# Substitutions in a minibinder against POP5

The target is ribonuclease P/MRP protein subunit POP5 from Auxenochlorella protothecoides.

Target sequence: MVRFKNRYMVFELEWKHDSGSAGLNELKLLQVFRQAVQDLHGEALLGLVLASLQVKYYNPLQHLCVVRCGRDDHTKVWAALTCLTAIKNEPVAIRLVHLTGDVNACKALMLKTLPEDDGAGPNAKIFAQARLNIEAMEV

Starting binder sequence: SLRRKIRRRFERVIRGGDDPWAIRKMLEYFEENLEELEKELEEVRREAHGEGDGEKRREFEEYLEDLIAAFEEVLEELRRIVRRRSRQ

The predicted pose of the binder on its target:
């Protein structure tokens, strides 16, 4: 029986305006999410949570990101993120779509939610790179 | 406190911003969140009758109770705003 010590949360970021996701990436989202955890839960808790907090994947066209945290931290991280109403002054709503301890289950969900690749769409190269990034995601 | 911090984060939507999009999203997402938190609290309480680290489990239970109460307060205020607008 396998006991997972990490949790992977898939969040949907619904933007009020399509341009709201402009310029965001995994690193910038991590900075925002770290600040949200600090703002809600205080500096003392932040040190333990931040050791494991990562943004493993973000695709602005998919409107999904994958957040990794420690097993015992997920509810606090989730609360901080779902309480965000804006990122960089752009209105956003964030909800948890999936929670798992198994990175492979997370990868399967992320691959399933990508548009089918017909090789001809305006975003085909972006989605092809997203598939590679999802498949390369490690623990 | 956690209730006050959560209330403050939503105060812009509750009192001033008055953005129908934001209010609708908060209503939808907080109803879903509250249901999941109540399930988690029930599970934690069920486990508390067993063996384990009682102090840590009790701290988490209190945290969930505070979080649920905070979401309930925000959700009820959002529902009042929506009802008031529907009558106008």
């Amino acid at each position: 029986m396998v006991r997972f010590k990490n949790r992977y949360m898939v969040f949907e970021l619904e933007w009020k305006h399509d341009s709201g996701s402009a310029g965001l990436n995994e690193l910038k989202l991590l900075q925002v999410f770290r600040q949200a955890v600090q703002d809600l839960h205080g500096e003392a808790l932040l040190g333990l949570v931040l050791a494991s907090l990562q943004v493993k994947y973000y695709n602005p066209l998919q409107h999904l990101c994958v957040v990794r945290c420690g097993r015992d931290d997920h509810t606090k991280v989730w609360a901080a993120l779902t309480c965000l109403t804006a990122i960089k002054n752009e209105p956003v709503a964030i909800r948890l779509v999936h929670l798992t301890g198994d990175v492979n289950a997370c990868k399967a969900l992320m691959l399933k939610t990508l548009p089918e690749d017909d090789g001809a769409g305006p975003n085909a190269k972006i989605f092809a790179q997203a598939r590679l990034n999802i498949e390369a995601m490690e623990v | 406190s956690l209730r006050r911090k959560i209330r403050r984060r939503f105060e812009r939507v509750i009192r001033g911003g008055d953005d129908p999009w934001a209010i609708r999203k908060m209503l939808e997402y907080f109803e879903e969140n509250l249901e999941e938190l109540e399930k988690e609290l029930e599970e934690v309480r069920r486990e508390a009758h067993g063996e384990g680290d009682g102090e840590k489990r009790r701290e988490f239970e209190e945290y969930l109770e505070d979080l649920i109460a905070a979401f309930e307060e925000v959700l009820e205020e959002l529902r009042r705003i929506v009802r008031r607008r529907s009558r106008q």

Nothing here has been measured at the bench: the structures and all effects on binding are a model's predictions.

1. Ile6Val + Met26Thr trims a helix 1 residue that rests on target Leu40 and Cys83, and replaces a helix 2 methionine with no lasting target contact. Edited this way, the binder is predicted to bind more strongly than the starting design. Val6 keeps only Cys83, binder Arg9 now also reaches that cysteine, and Thr26 stays off the target. The smaller valine may make room for Arg9, though either substitution could be responsible. This variant becomes the template, the design on which further substitutions are made.

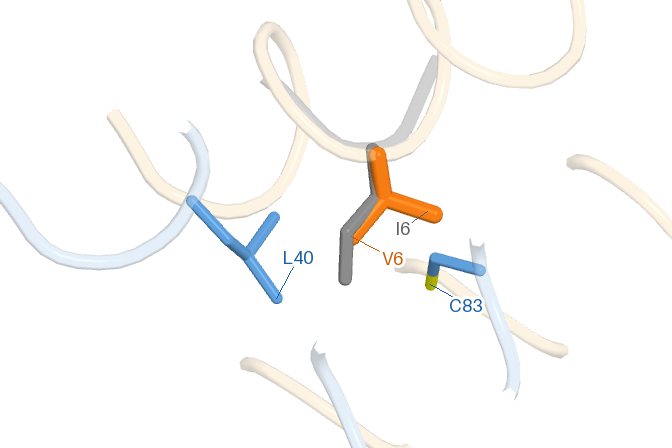
Ile6Val beside target Leu40 and Cys83, with the old side chain gray, the new one orange and target residues blue. Dashes in these pictures mark polar contacts in a single prediction; the text goes by what most predictions agree on, which may be fewer bonds.

2. Lys5Phe + Val6Tyr + Arg9Pro alters helix 1, where Lys5 touches target Leu40, Val6 and Arg9 touch Cys83, and Arg9 hydrogen-bonds to the Asp39 backbone. Applied to the template, the set is predicted to be highly detrimental to binding. The binder shifts, Phe5 and Pro9 only graze the target, and Tyr6 finds no steady partner. Proline is a likely contributor, since it disrupts helices and cannot supply arginine's hydrogen bond.

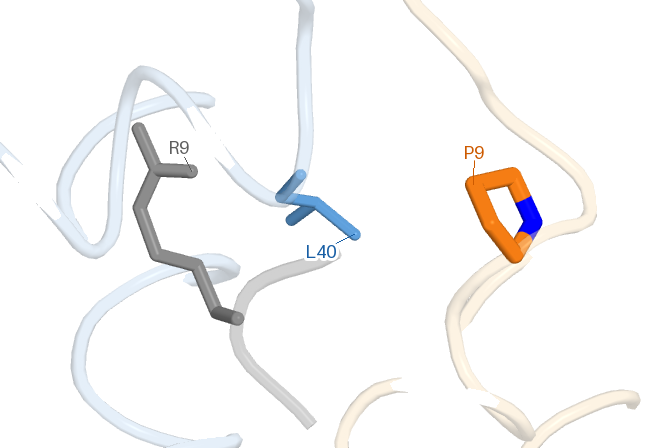
Arg9Pro near target Leu40, with the template superimposed on the variant.

3. In Val6Thr + Glu40His + Tyr63Phe, the outgoing valine touches target Cys83, the glutamate hydrogen-bonds to Thr75, and the tyrosine lies against His41 and Lys76. This yields a binder expected to grip far less firmly than the template. Thr6 moves to target Leu40, His40 merely brushes His74, and Phe63 retains only Lys76. Losing the glutamate's hydrogen bond may matter, but the three effects cannot be separated.

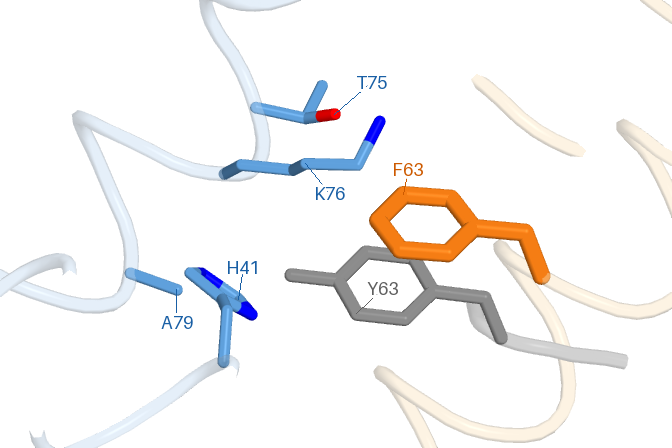
Tyr63Phe with target His41, Thr75, Lys76 and Ala79.

4. Lys5His replaces the lysine lying against target Leu40. The variant is predicted to leave the binder about as able to bind as before. His5 keeps that contact and hydrogen-bonds to the backbone of target Asp39 and Leu40, while binder Lys25 loses its packing against Glu14. The new bonds may do little more than replace bonds to water. The template keeps Lys5.

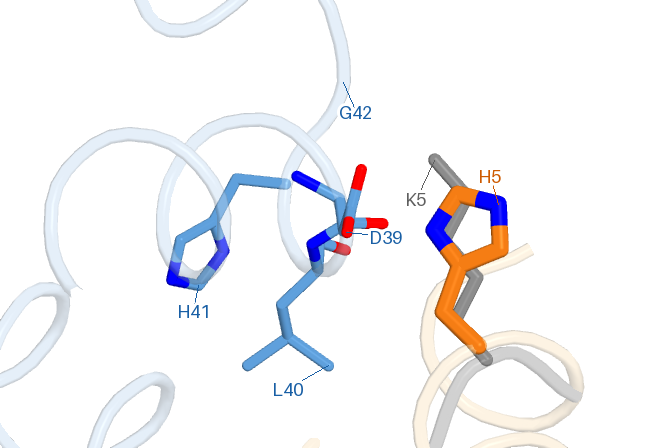
Lys5His with target Asp39, Leu40, His41 and Gly42.

5. Glu40Asp shortens the helix 2 side chain that hydrogen-bonds to target Thr75. When you put it into the binder, predicted affinity falls sharply. Asp40 makes no persistent contact, and binder Asn33 loses its hydrogen bond to target Thr82. The charge is unchanged, so reach is probably the issue: with one methylene fewer, the carboxylate falls short of the target helix.

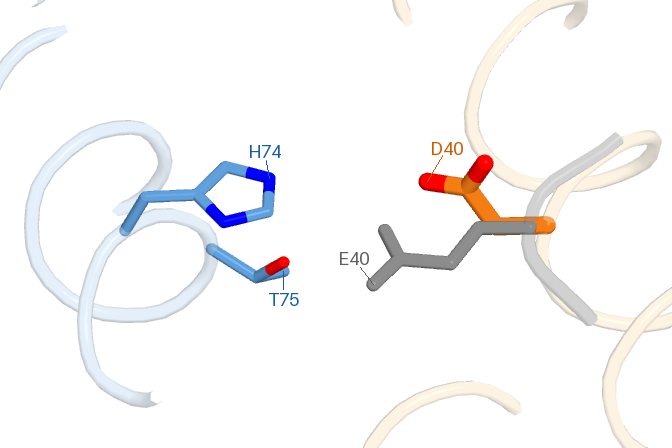
Glu40Asp with target His74 and Thr75.

6. Leu2Ile + Tyr29Ala + Leu37Tyr changes leucines touching target Leu40 and Trp78, respectively, and a tyrosine that covers the Ala93 to Arg95 strand and hydrogen-bonds to Glu14. Against the template, this variant loses heavily on predicted affinity. The binder repositions, with Ile2 and Ala29 scarcely in contact, although Tyr37 hydrogen-bonds to target Trp78 and the Ala79 backbone. Those bonds apparently cannot make up for stripping an aromatic ring from the strand.

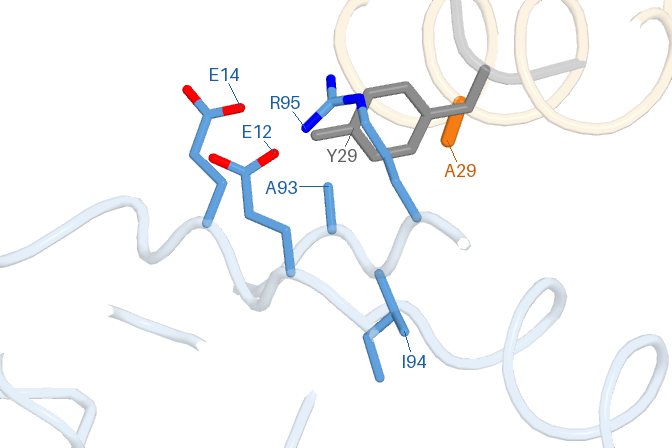
Tyr29Ala with target Glu12, Glu14, Ala93, Ile94 and Arg95.

7. Leu2Val + Phe71Ser shrinks the leucine on target Leu40 and the helix 3 phenylalanine on target Thr82 and Cys83. With these substitutions, the binder is expected to bind much less strongly. Neither new residue holds a contact, the pose changes, and binder Phe10 leaves target Thr85. A small polar serine probably cannot replace the ring's hydrophobic packing, though Leu2Val may contribute.

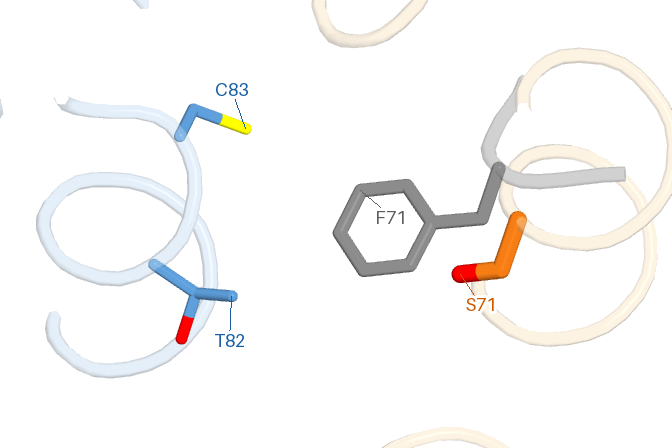
Phe71Ser with target Thr82 and Cys83.

8. Leu2Tyr + Tyr29Trp + Glu40His replaces residues that meet target Leu40, the strand surface around Ala93, and Thr75, respectively. The combination is predicted to be very detrimental to binding. Tyr2 hydrogen-bonds to target His41 and Trp29 spreads as far as Glu12, but the hydrogen bond to Glu14 goes, and His40 only skims target His74. Extra aromatic surface seems not to compensate, and losing Glu40 could be explanation enough.

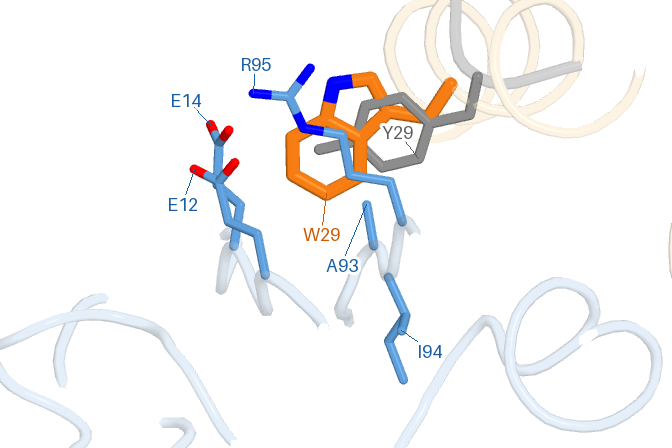
Tyr29Trp with target Glu12, Glu14, Ala93, Ile94 and Arg95.

9. Asn33Trp + Glu40Leu removes an asparagine that touches target Trp78 and hydrogen-bonds to Thr82, along with the glutamate bonded to Thr75. The resulting binder is modelled as gripping far less firmly than the template. It settles differently, with Trp33 against target Trp78 and Leu96, the new leucine disengaged, and binder Arg9 parted from Asp39. Hydrophobic bulk appears to be a poor exchange for these polar contacts.

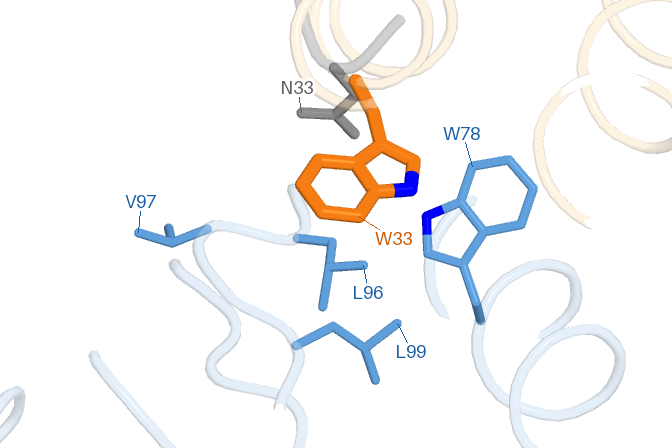
Asn33Trp with target Trp78, Leu96, Val97 and Leu99, the template superimposed on the variant.

10. Lys5Arg + Trp21Tyr + Glu40Leu changes the partners of target Leu40 and Thr75, plus a tryptophan nestled against target Glu14 to Lys16 and Pro91 to Ala93. The variant is expected to leave the binder far less able to bind. No reliable placement emerges, so there are no new contacts to interpret. Tyrosine may underfill the tryptophan's site, but the loss of Glu40 confounds that reading.

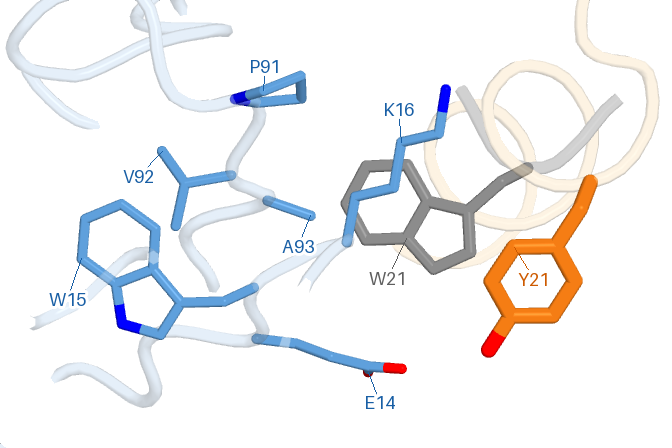
Trp21Tyr with target Glu14, Trp15, Lys16, Pro91, Val92 and Ala93.

11. Arg9Lys + Arg57Leu + Phe60Val replaces the arginine on target Asp39 and Cys83, a helix 3 arginine without a steady partner, and the phenylalanine on target Thr75. When you put these into the binder, predicted affinity rises. Lys9 lies across target Asp39, Leu40 and Cys83, while Leu57 and Val60 meet the target loop at Arg71 and Asp72. Binder Glu32 gains Arg95, and Asn33 trades target Trp78 and Thr82 for a hydrogen bond to the Leu96 backbone. Removing a positive charge near Arg71 may help, though no substitution can be credited alone. This becomes the template.

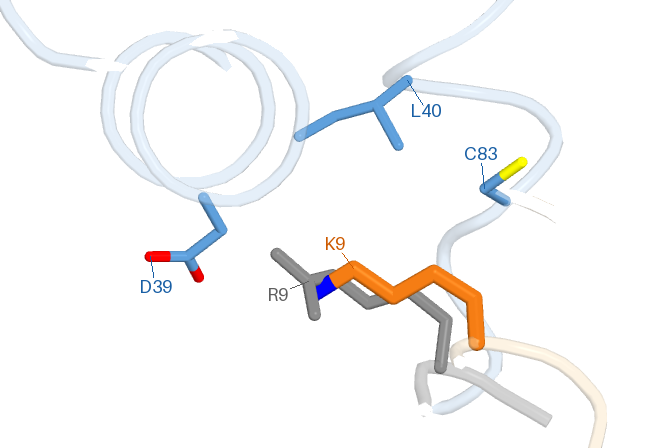
Arg9Lys with target Asp39, Leu40 and Cys83.

12. Val6Gln + Lys9Arg + Glu40Asp alters two residues on target Cys83 and the glutamate, which in this template hydrogen-bonds to target His74 and touches Trp78 and Leu99. Against the template, the variant loses by a wide margin on computed affinity. The binder moves, Gln6 makes only glancing contact, Arg9 bonds to the target His41 backbone, and Asp40 is again disengaged. Since arginine served at position 9 earlier and Glu40Asp was costly alone, the shortened acid is the leading suspect.

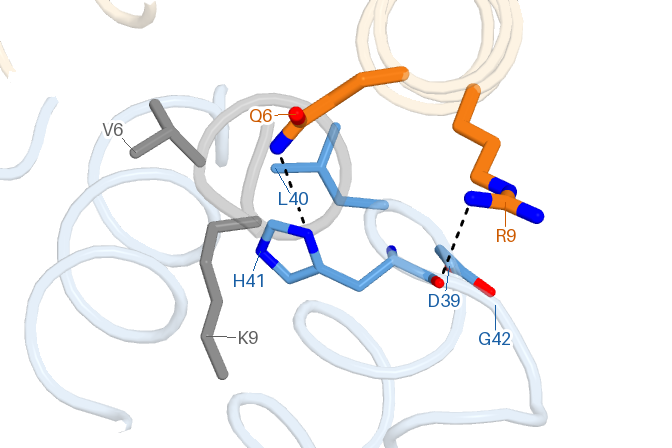
Lys9Arg and Val6Gln with target Asp39, Leu40, His41 and Gly42, the template superimposed on the variant.

13. Lys5Tyr + Leu64His exchanges residues resting on target Leu40 and Thr75, respectively. If edited this way, the binder is predicted to bind less strongly. Tyr5 adds target Asp39 and His64 hydrogen-bonds to Thr75, but binder Lys9 leaves Leu40, and Asn33 returns from the Leu96 backbone to Trp78 and Thr82. The contacts do not clearly explain the result, though partly burying a polar histidine may carry a cost.

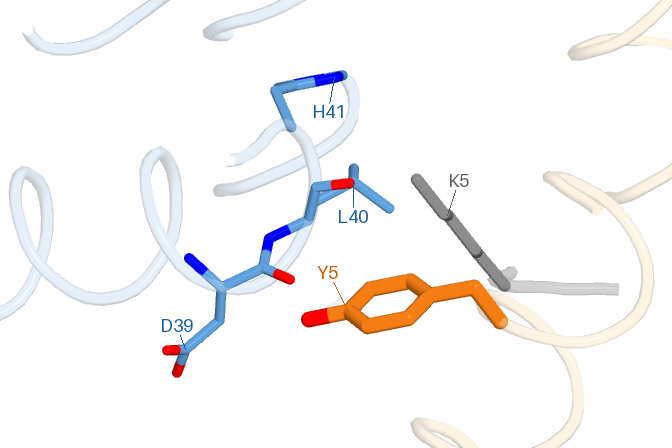
Lys5Tyr with target Asp39, Leu40 and His41.

14. Ala22Leu enlarges a helix 2 residue that has no regular contact with the target. Applied to the template, it is predicted to be roughly neutral for binding. Leu22 reaches target Thr85, and the other contacts are unchanged. Touching this polar loop residue probably buries too little hydrophobic surface to matter. The template keeps Ala22.

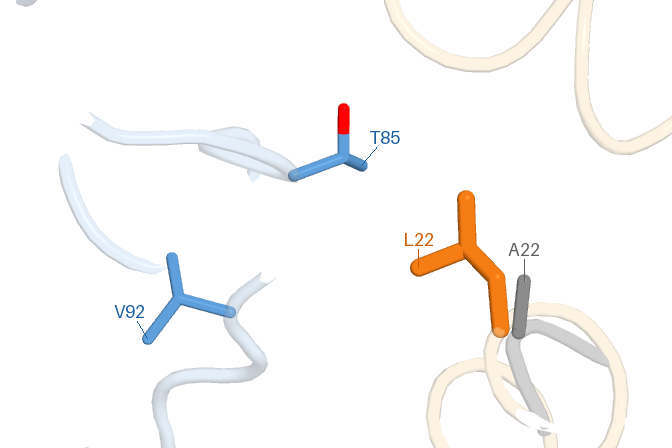
Ala22Leu with target Thr85 and Val92.

15. Lys9Ile + Glu47Asp replaces the lysine spanning target Asp39, Leu40 and Cys83, and shortens a glutamate salt-bridged to target Arg7. The pair yields a binder predicted to grip much less firmly than the template. Ile9 keeps only Cys83, Asp47 loses the bridge, and binder Glu32 and Glu36 lose their packing against target Arg95 and Leu96. Both new side chains probably lack reach, and isoleucine also gives up a positive charge near Asp39.

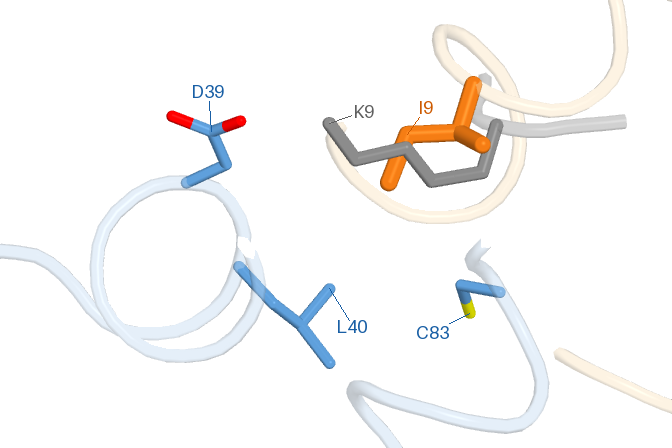
Lys9Ile with target Asp39, Leu40 and Cys83.

16. Asn33Gln lengthens the amide side chain that touches target Arg95 and hydrogen-bonds to the Leu96 backbone. The variant is predicted to leave the binder better able to bind. Gln33 keeps those contacts, packs against Leu96 and adds a hydrogen bond to target Trp78, although binder Tyr29 and Glu36 give up some packing. The extra methylene seems to let one amide bridge the target's strand and helix. The substitution is kept.

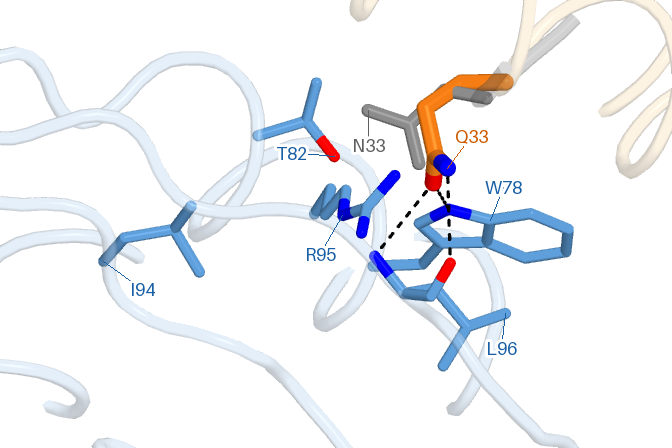
Asn33Gln with target Trp78, Thr82, Ile94, Arg95 and Leu96.

The best design is variant 16, which carries Ile6Val + Arg9Lys + Met26Thr + Asn33Gln + Arg57Leu + Phe60Val. It is predicted to bind far better than the starting design, with a confidently modelled interface.

Final binder sequence: SLRRKVRRKFERVIRGGDDPWAIRKTLEYFEEQLEELEKELEEVRREAHGEGDGEKLREVEEYLEDLIAAFEEVLEELRRIVRRRSRQ

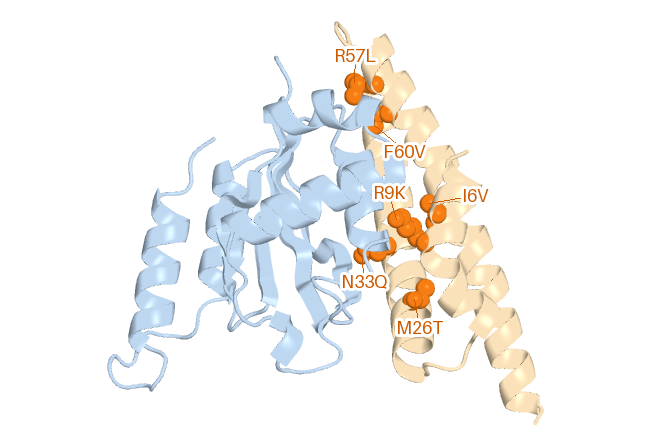
The whole final complex, with the target pale blue, the binder pale orange and side chains that differ from the start as orange spheres.

The predictions favor polar side chains of sufficient length along binder helix 2. Single substitutions give the clearest evidence: glutamate over aspartate at position 40, reaching target His74 or Thr75, and glutamine over asparagine at 33, linking target Trp78 to the Leu96 backbone. Around them, binder Lys25, Glu32 and Glu47 pair with target Glu14, Arg95 and Arg7, and the binder's loop residues Asp19 and Asp53 pair with Lys16 and Arg71.

Less directly, since these positions changed only in combination, the predictions favor aromatic rings at binder Trp21 and Tyr29 over the target's strands, and at Phe71 against Thr82 and Cys83. On helix 1, they favor a small hydrophobic residue at 6 and a long basic one at 9, facing the target's Asp39, Leu40 and Cys83 patch. On helix 3, aliphatic residues at 57, 60 and 64 suit target Arg71, Asp72 and Thr75. Binder positions 5 and 22 accept histidine and leucine, respectively, without predicted gain.

Above all, the predictions argue against replacing Glu40, since every variant that does so fares far worse. They also caution against proline or isoleucine at 9, shortening Glu47 and shrinking the aromatic anchors. Added contacts alone do not reliably improve predicted binding, especially when existing ones are lost in exchange.